Interviewer: The target is a VOC domain-containing protein from an Actinomycetes bacterium, possibly just one domain of it: MSVSRQSQESLTVSARPTFREPFPILYVGDVQRSIRFYTESLGFEVSYRWPSEGETAFAFLELDPLGIAVSRRRPEHEGRDFELCLYTDDADRAAAQLREAGADEVQPPRDEPWGERRTYLRDPDGSLVHIAQSQ

The starting design is a 67-residue minibinder: MTKKEEASAIIAKWVKKNGPRASAMMKVILEDIAEGSSEDISEETLRKELRKEFSDEETELLIEVFQ

Folding the sequences together gives this model.
Amino acid sequence: MSVSRQSQESLTVSARPTFREPFPILYVGDVQRSIRFYTESLGFEVSYRWPSEGETAFAFLELDPLGIAVSRRRPEHEGRDFELCLYTDDADRAAAQLREAGADEVQPPRDEPWGERRTYLRDPDGSLVHIAQSQ
Amino acid sequence: MTKKEEASAIIAKWVKKNGPRASAMMKVILEDIAEGSSEDISEETLRKELRKEFSDEETELLIEVFQ
Repeated sequence: MSVSRQSQESLTVSARPTFREPFPILYVGDVQRSIRFYTESLGFEVSYRWPSEGETAFAFLELDPLGIAVSRRRPEHEGRDFELCLYTDDADRAAAQLREAGADEVQPPRDEPWGERRTYLRDPDGSLVHIAQSQ
Repeated sequence: MTKKEEASAIIAKWVKKNGPRASAMMKVILEDIAEGSSEDISEETLRKELRKEFSDEETELLIEVFQ
């Protein structure tokens, strides 16, 4: 049992990139209302917010070990409720393997000005997934 | 070094310093810079918020490059 499981897990790991630190970005109509719900009703704490004063457009909320972001819904979100974000050790390999598996690539791997290499794909149901490699 | 390279280095350093997930916020910040101002944030407020994290010189460079 353990030899077979270890062999399969080793082959799986060596055949594809790793993914870690997943979190959703929720697209919401009223960011401050969402902050109140998650903090007051569920016990999350705000770790980041932008802008720090006035009407907030983006906030990151934590209830260890879970982190979620809330972002004001914008037209480019095309009515989606969220996107899923993951980090990877190899964005190019991740994109290539996901394309081979039939994922709908929205943006091929690209260097972003903030020091990440990012790719965006849709899962089979059309949900947006962004995958980022720190550089 | 070009202004674009300098601005990118500034925000990459900021993202690295602030740890995982900070890049999602930086993307929204850059979107706000690109728009200049909006119903939610005026240009004056944008500069004030940026100056909380960046020097005056860095703030103006980021606006110049990414707007």

Where do they meet?

Designer: Binder helix 2 lies across target strands bearing F23, Y48, W50, F58 and F60. Helix 1 meets the target's P113–W114 loop, and helix 3 its W50–E53 stretch. All structures and outcomes here are predicted, not measured.

Interviewer: With the starting design as the incumbent, what do S8N and A24P do?

Designer: The modelled interaction stays about the same, so the incumbent remains. Binder N8 touches target P113 as serine does, and proline takes over alanine's contacts with target F23 and F58.

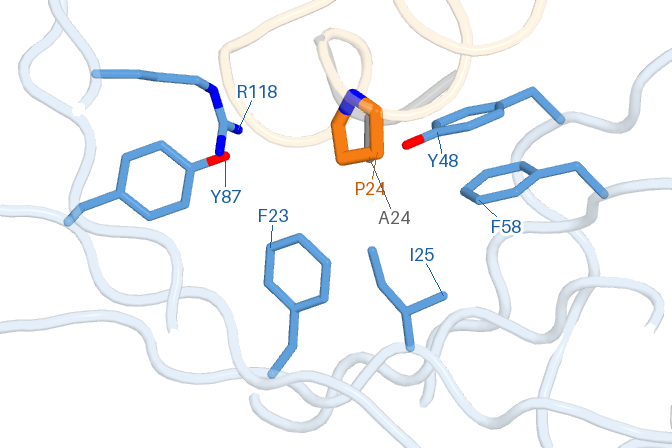
A24P near target F23 and F58, with the old side chain gray, the new one orange and target residues blue. The close-ups each come from a single predicted structure, whose polar contacts are dashed; the text counts only contacts that most of the models share.

Interviewer: What about A22L with M25F?

Designer: The modelled interaction gets much weaker. Binder L22 reaches target Y48, but F25 loses methionine's contact with target R49, and helix 1 sheds contacts too. The added bulk may shift the binder.

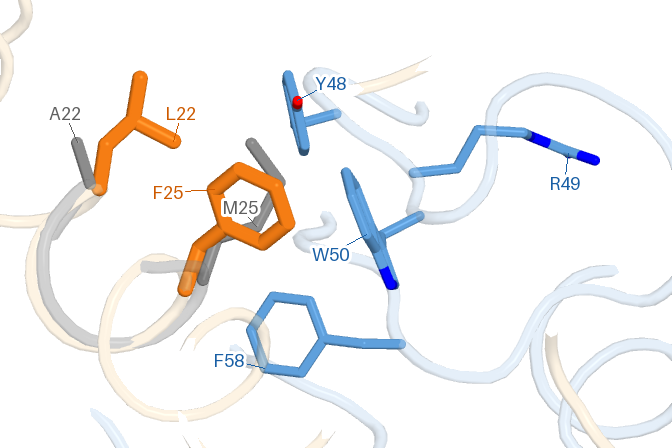
M25F and A22L beside target Y48, R49, W50 and F58.

Interviewer: And A12V with A24K?

Designer: This mutant's modelled interaction is weaker. Valine keeps alanine's contact with target W114. Lysine adds a salt bridge to target E116 but sits near target R118, whose positive charge may offset that benefit.

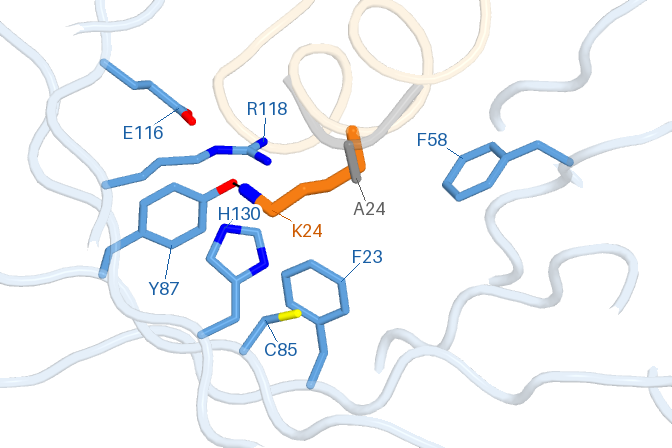
A24K among target F23, F58, E116 and R118.

Interviewer: How do S23A and D40F fare?

Designer: The modelled interaction gets stronger, and this mutant becomes the incumbent. Alanine gives up serine's hydrogen bonds to target Y87, E116 and R118, simply resting against E116. Phenylalanine still touches target R72, without aspartate's salt bridge. Perhaps those polar bonds don't repay the cost of shedding water, though either mutation could be responsible.

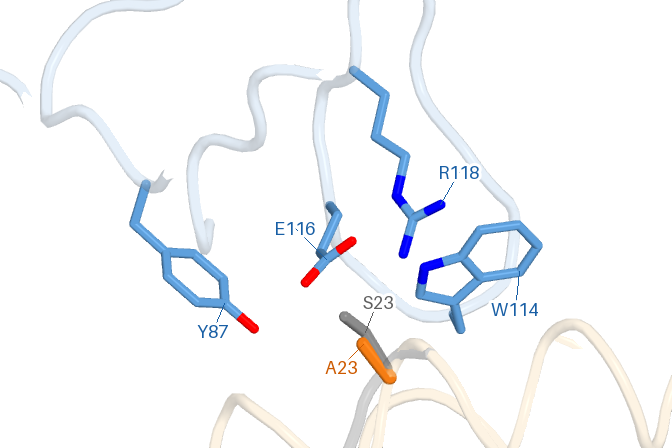
S23A beside target Y87, E116 and R118.

Interviewer: On that background, S8P and K27V?

Designer: They weaken the modelled interaction. Binder P8 only grazes target P113, which serine rests against, while V27 keeps lysine's contact with target W114. Both replacements suit helices less well, which may contribute.

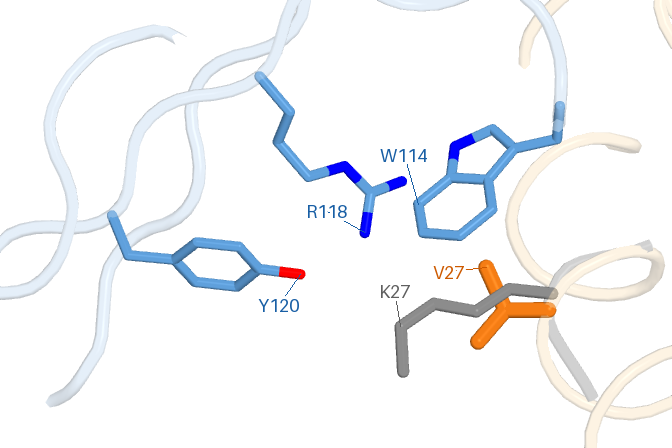
K27V near target W114, R118 and Y120.

Interviewer: What happens with A24P and K27E?

Designer: The modelled interaction strengthens, and both join the incumbent. Where alanine now touches only target F58, proline also reaches F23 and I25. Glutamate stays against target W114 and forms a salt bridge with R118. A24P's earlier pairing makes little difference, hinting that the charge reversal matters, but the backgrounds differ and neither mutation is isolated.

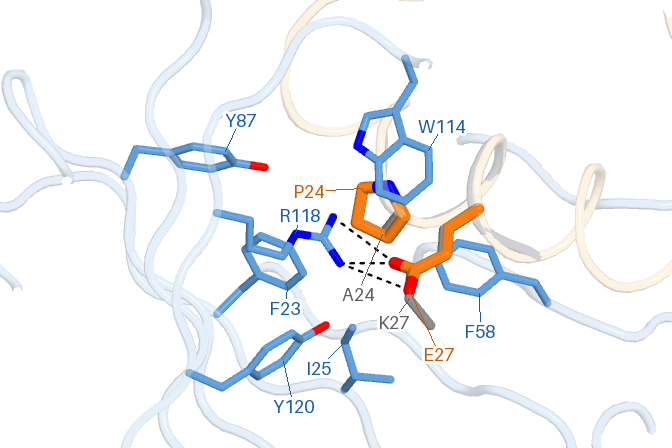
A24P and K27E with target F23, I25, F58, W114 and R118.

Interviewer: Suppose that incumbent takes S8N and M25F.

Designer: The result is a weaker modelled interaction. Binder N8 still meets target P113, and F25 retains methionine's partners, target Y48, R49, W50 and F58. The contacts don't explain the decline.

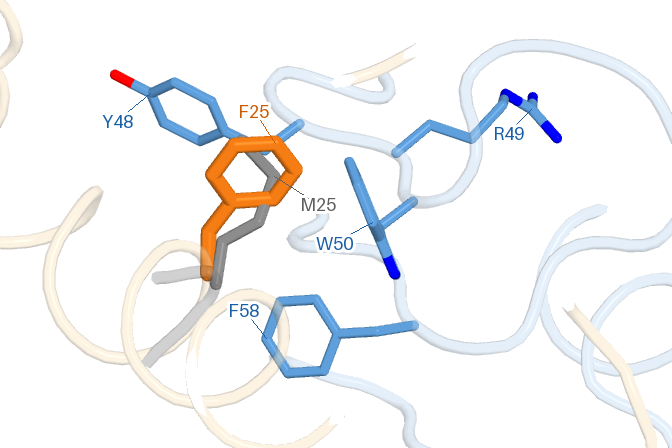
M25F against target Y48, R49, W50 and F58.

Interviewer: D32P together with L46F?

Designer: The modelled interaction weakens sharply. The mutant cannot be placed reliably, so its contacts are unknown. In the incumbent, D32 hydrogen-bonds to target W50 and pairs with target R74, while L46 leans on that tryptophan. Proline cannot make those polar bonds and may distort helix 2; phenylalanine may crowd the site.

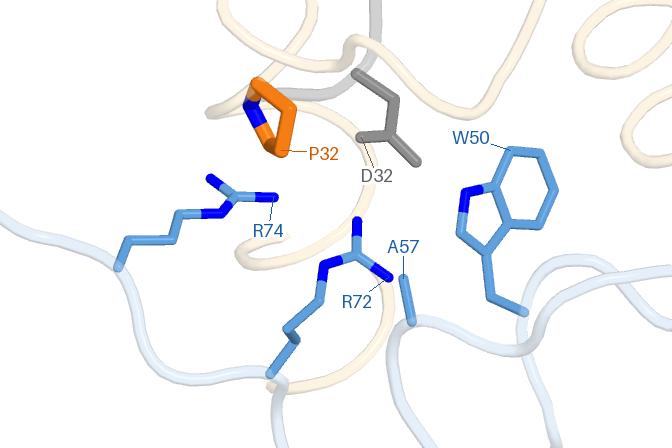
D32P near target W50 and R74.

Interviewer: What comes of A12V and V28Y?

Designer: The modelled interaction is essentially unchanged, and neither is kept. Binder V12 still touches target W114. Tyrosine extends valine's contact with target F58 to W50, A57 and R74, adding a backbone hydrogen bond with R74. Here, more contact brings no net gain.

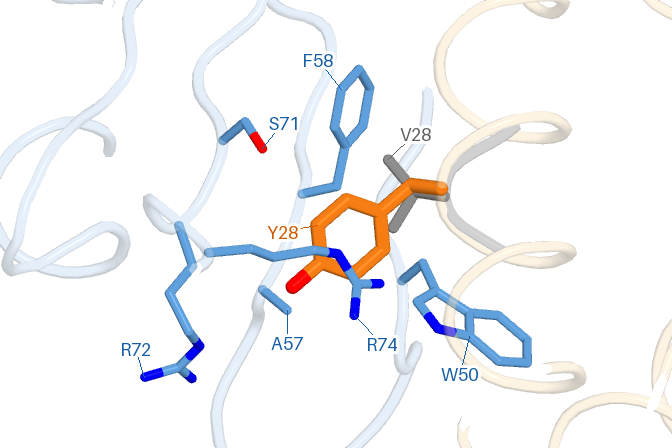
V28Y among target W50, A57, F58 and R74.

Interviewer: And A22G with E49R?

Designer: That pair leaves the modelled interaction much weaker. Arginine stays against target W50 and P51 but loses glutamate's hydrogen bonds to target S52 and the S52 and E53 backbone. Those bonds may matter more than relieving the like-charge pairing with E53. Glycine also loses a faint contact with target Y48 and could loosen helix 2.

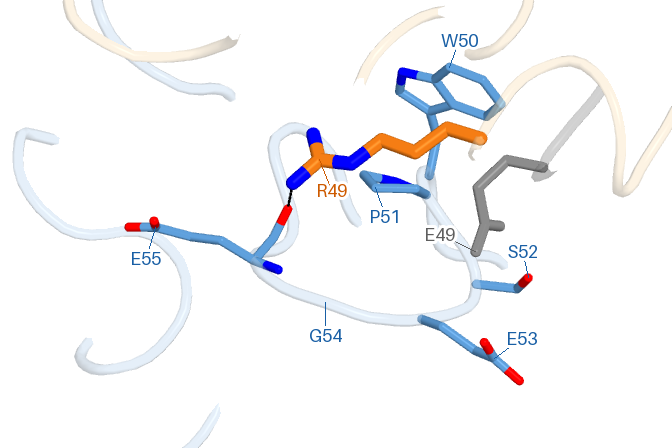
E49R beside target W50, P51, S52 and E53.

Interviewer: How about R21F and D32F?

Designer: The modelled interaction gets weaker. Binder F21 spreads from target F60 onto E21, F23 and Y87, but loses the salt bridge to target E62. Binder F32 touches target W50 and A57, without aspartate's bonds to W50 and R74. The extra packing apparently cannot replace these polar links.

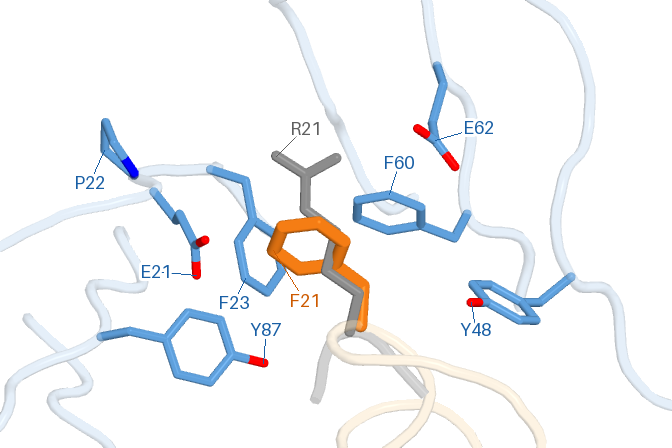
R21F among target E21, F23, F60, E62 and Y87.

Interviewer: What does I11L with M25F give?

Designer: A far weaker modelled interaction. Leucine preserves isoleucine's contacts with target P113 and W114, but binder F25 loses target R49 and W50, keeping Y48 and F58. Every mutant carrying M25F fares worse, suggesting that flexible methionine fits better than a rigid ring, although another mutation always accompanies it.

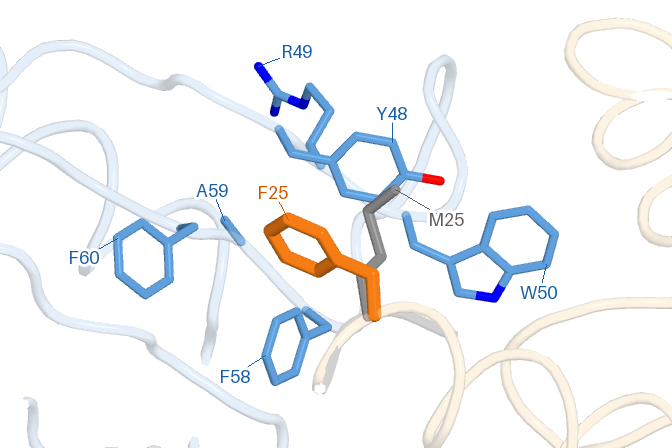
M25F with target Y48, R49, W50 and F58.

Interviewer: R21E plus L30K?

Designer: The modelled interaction becomes much weaker. Glutamate swaps arginine's salt bridge with target E62 for a place near the target's negatively charged E21. Lysine loses leucine's contact with target W114. Both repulsion and lost hydrophobic cover are plausible causes.

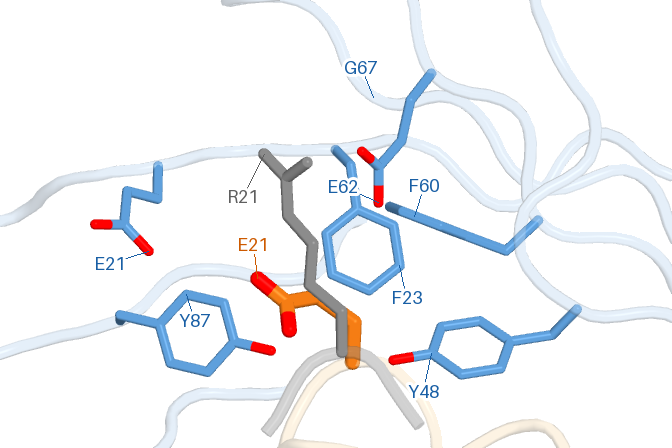
R21E near target E21, F23, F60 and E62.

Interviewer: Where do I11F and I29N lead?

Designer: To a greatly weakened modelled interaction, with no dependable arrangement of the complex. The incumbent's I11 sits against target P113 and W114, and its I29 against target W50. A larger ring might not fit the first spot, and polar asparagine probably suits the second poorly.

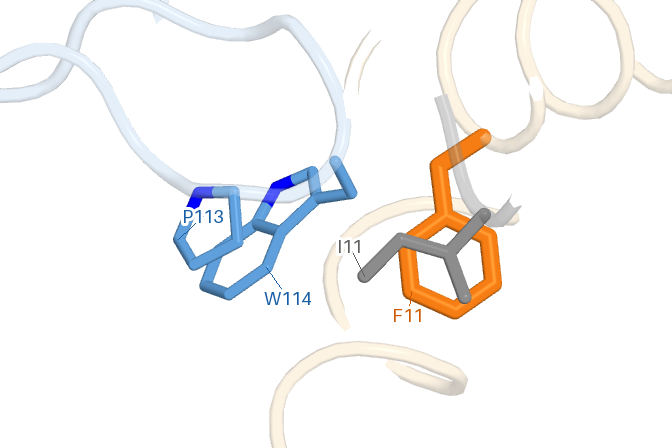
I11F beside target P113 and W114.

Interviewer: And I41M with L50Y?

Designer: The modelled interaction is far weaker. Methionine keeps isoleucine's contact with target P51 and adds W50, but tyrosine, unlike leucine, finds no lasting contact with that tryptophan or any other target residue. It may be too large for leucine's place.

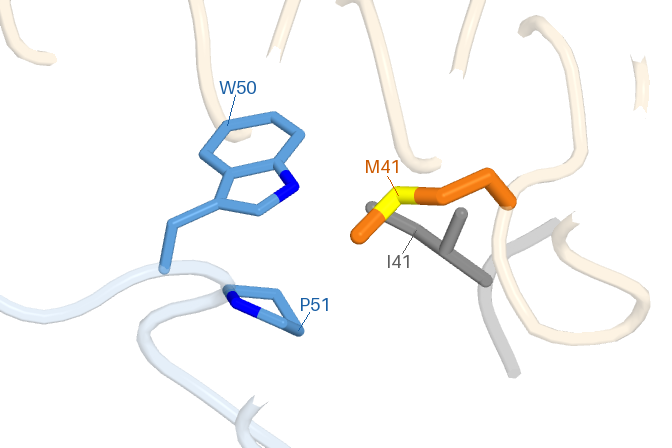
I41M near target W50 and P51, with the old binder overlaid on the new pose.

Interviewer: What about R21F with M25R?

Designer: They weaken the modelled interaction greatly. Binder F21 keeps target F60 but loses the E62 salt bridge. Of methionine's partners, R25 retains only target Y48, and binder P24 loses target F58. A charge seems poorly suited to this aromatic patch.

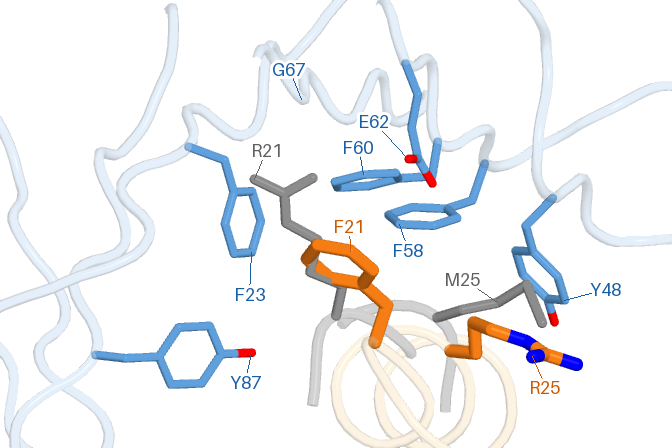
R21F and M25R among target Y48, F58, F60 and E62.

Interviewer: Which design comes out best overall?

Designer: The incumbent carrying S23A, A24P, K27E and D40F, with a confidently predicted interface and a stronger modelled interaction than the start: MTKKEEASAIIAKWVKKNGPRAAPMMEVILEDIAEGSSEFISEETLRKELRKEFSDEETELLIEVFQ

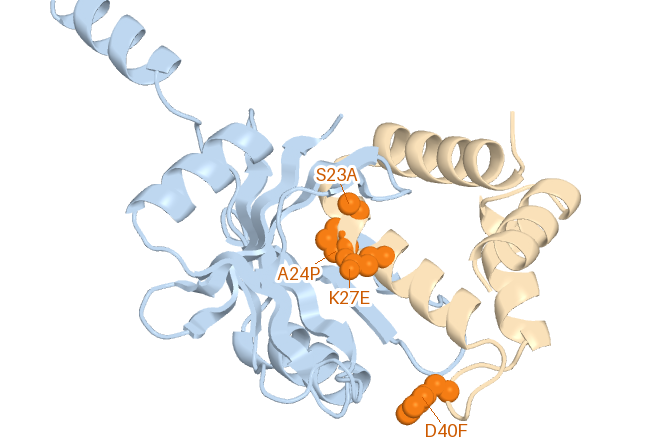
The final complex, with the target pale blue, the binder pale orange and the side chains of S23A, A24P, K27E and D40F as orange spheres.

Interviewer: So what does this target want from a binder?

Designer: The predictions favor nonaromatic hydrophobic side chains against its rings: binder M25 across target Y48, W50 and F58; binder I29, L46 and L50 on target W50; and binder I11 and L30 on target W114.

Around that core, they favor matched polar groups: binder R21 with target E62, binder E27 with target R118, binder D32 with target W50 and R74, and binder E49 with the target's S52–E53 loop. Binder A23 with F40, and P24 with E27, are favored as pairs.

They disfavor a ring or positive charge at binder position 25, lysine at 24, polar replacements at 29 and 30, charge reversals at 21 and 49, and helix breakers at 8, 22 and 32. Because the mutations all come in pairs, each single-position preference remains an inference.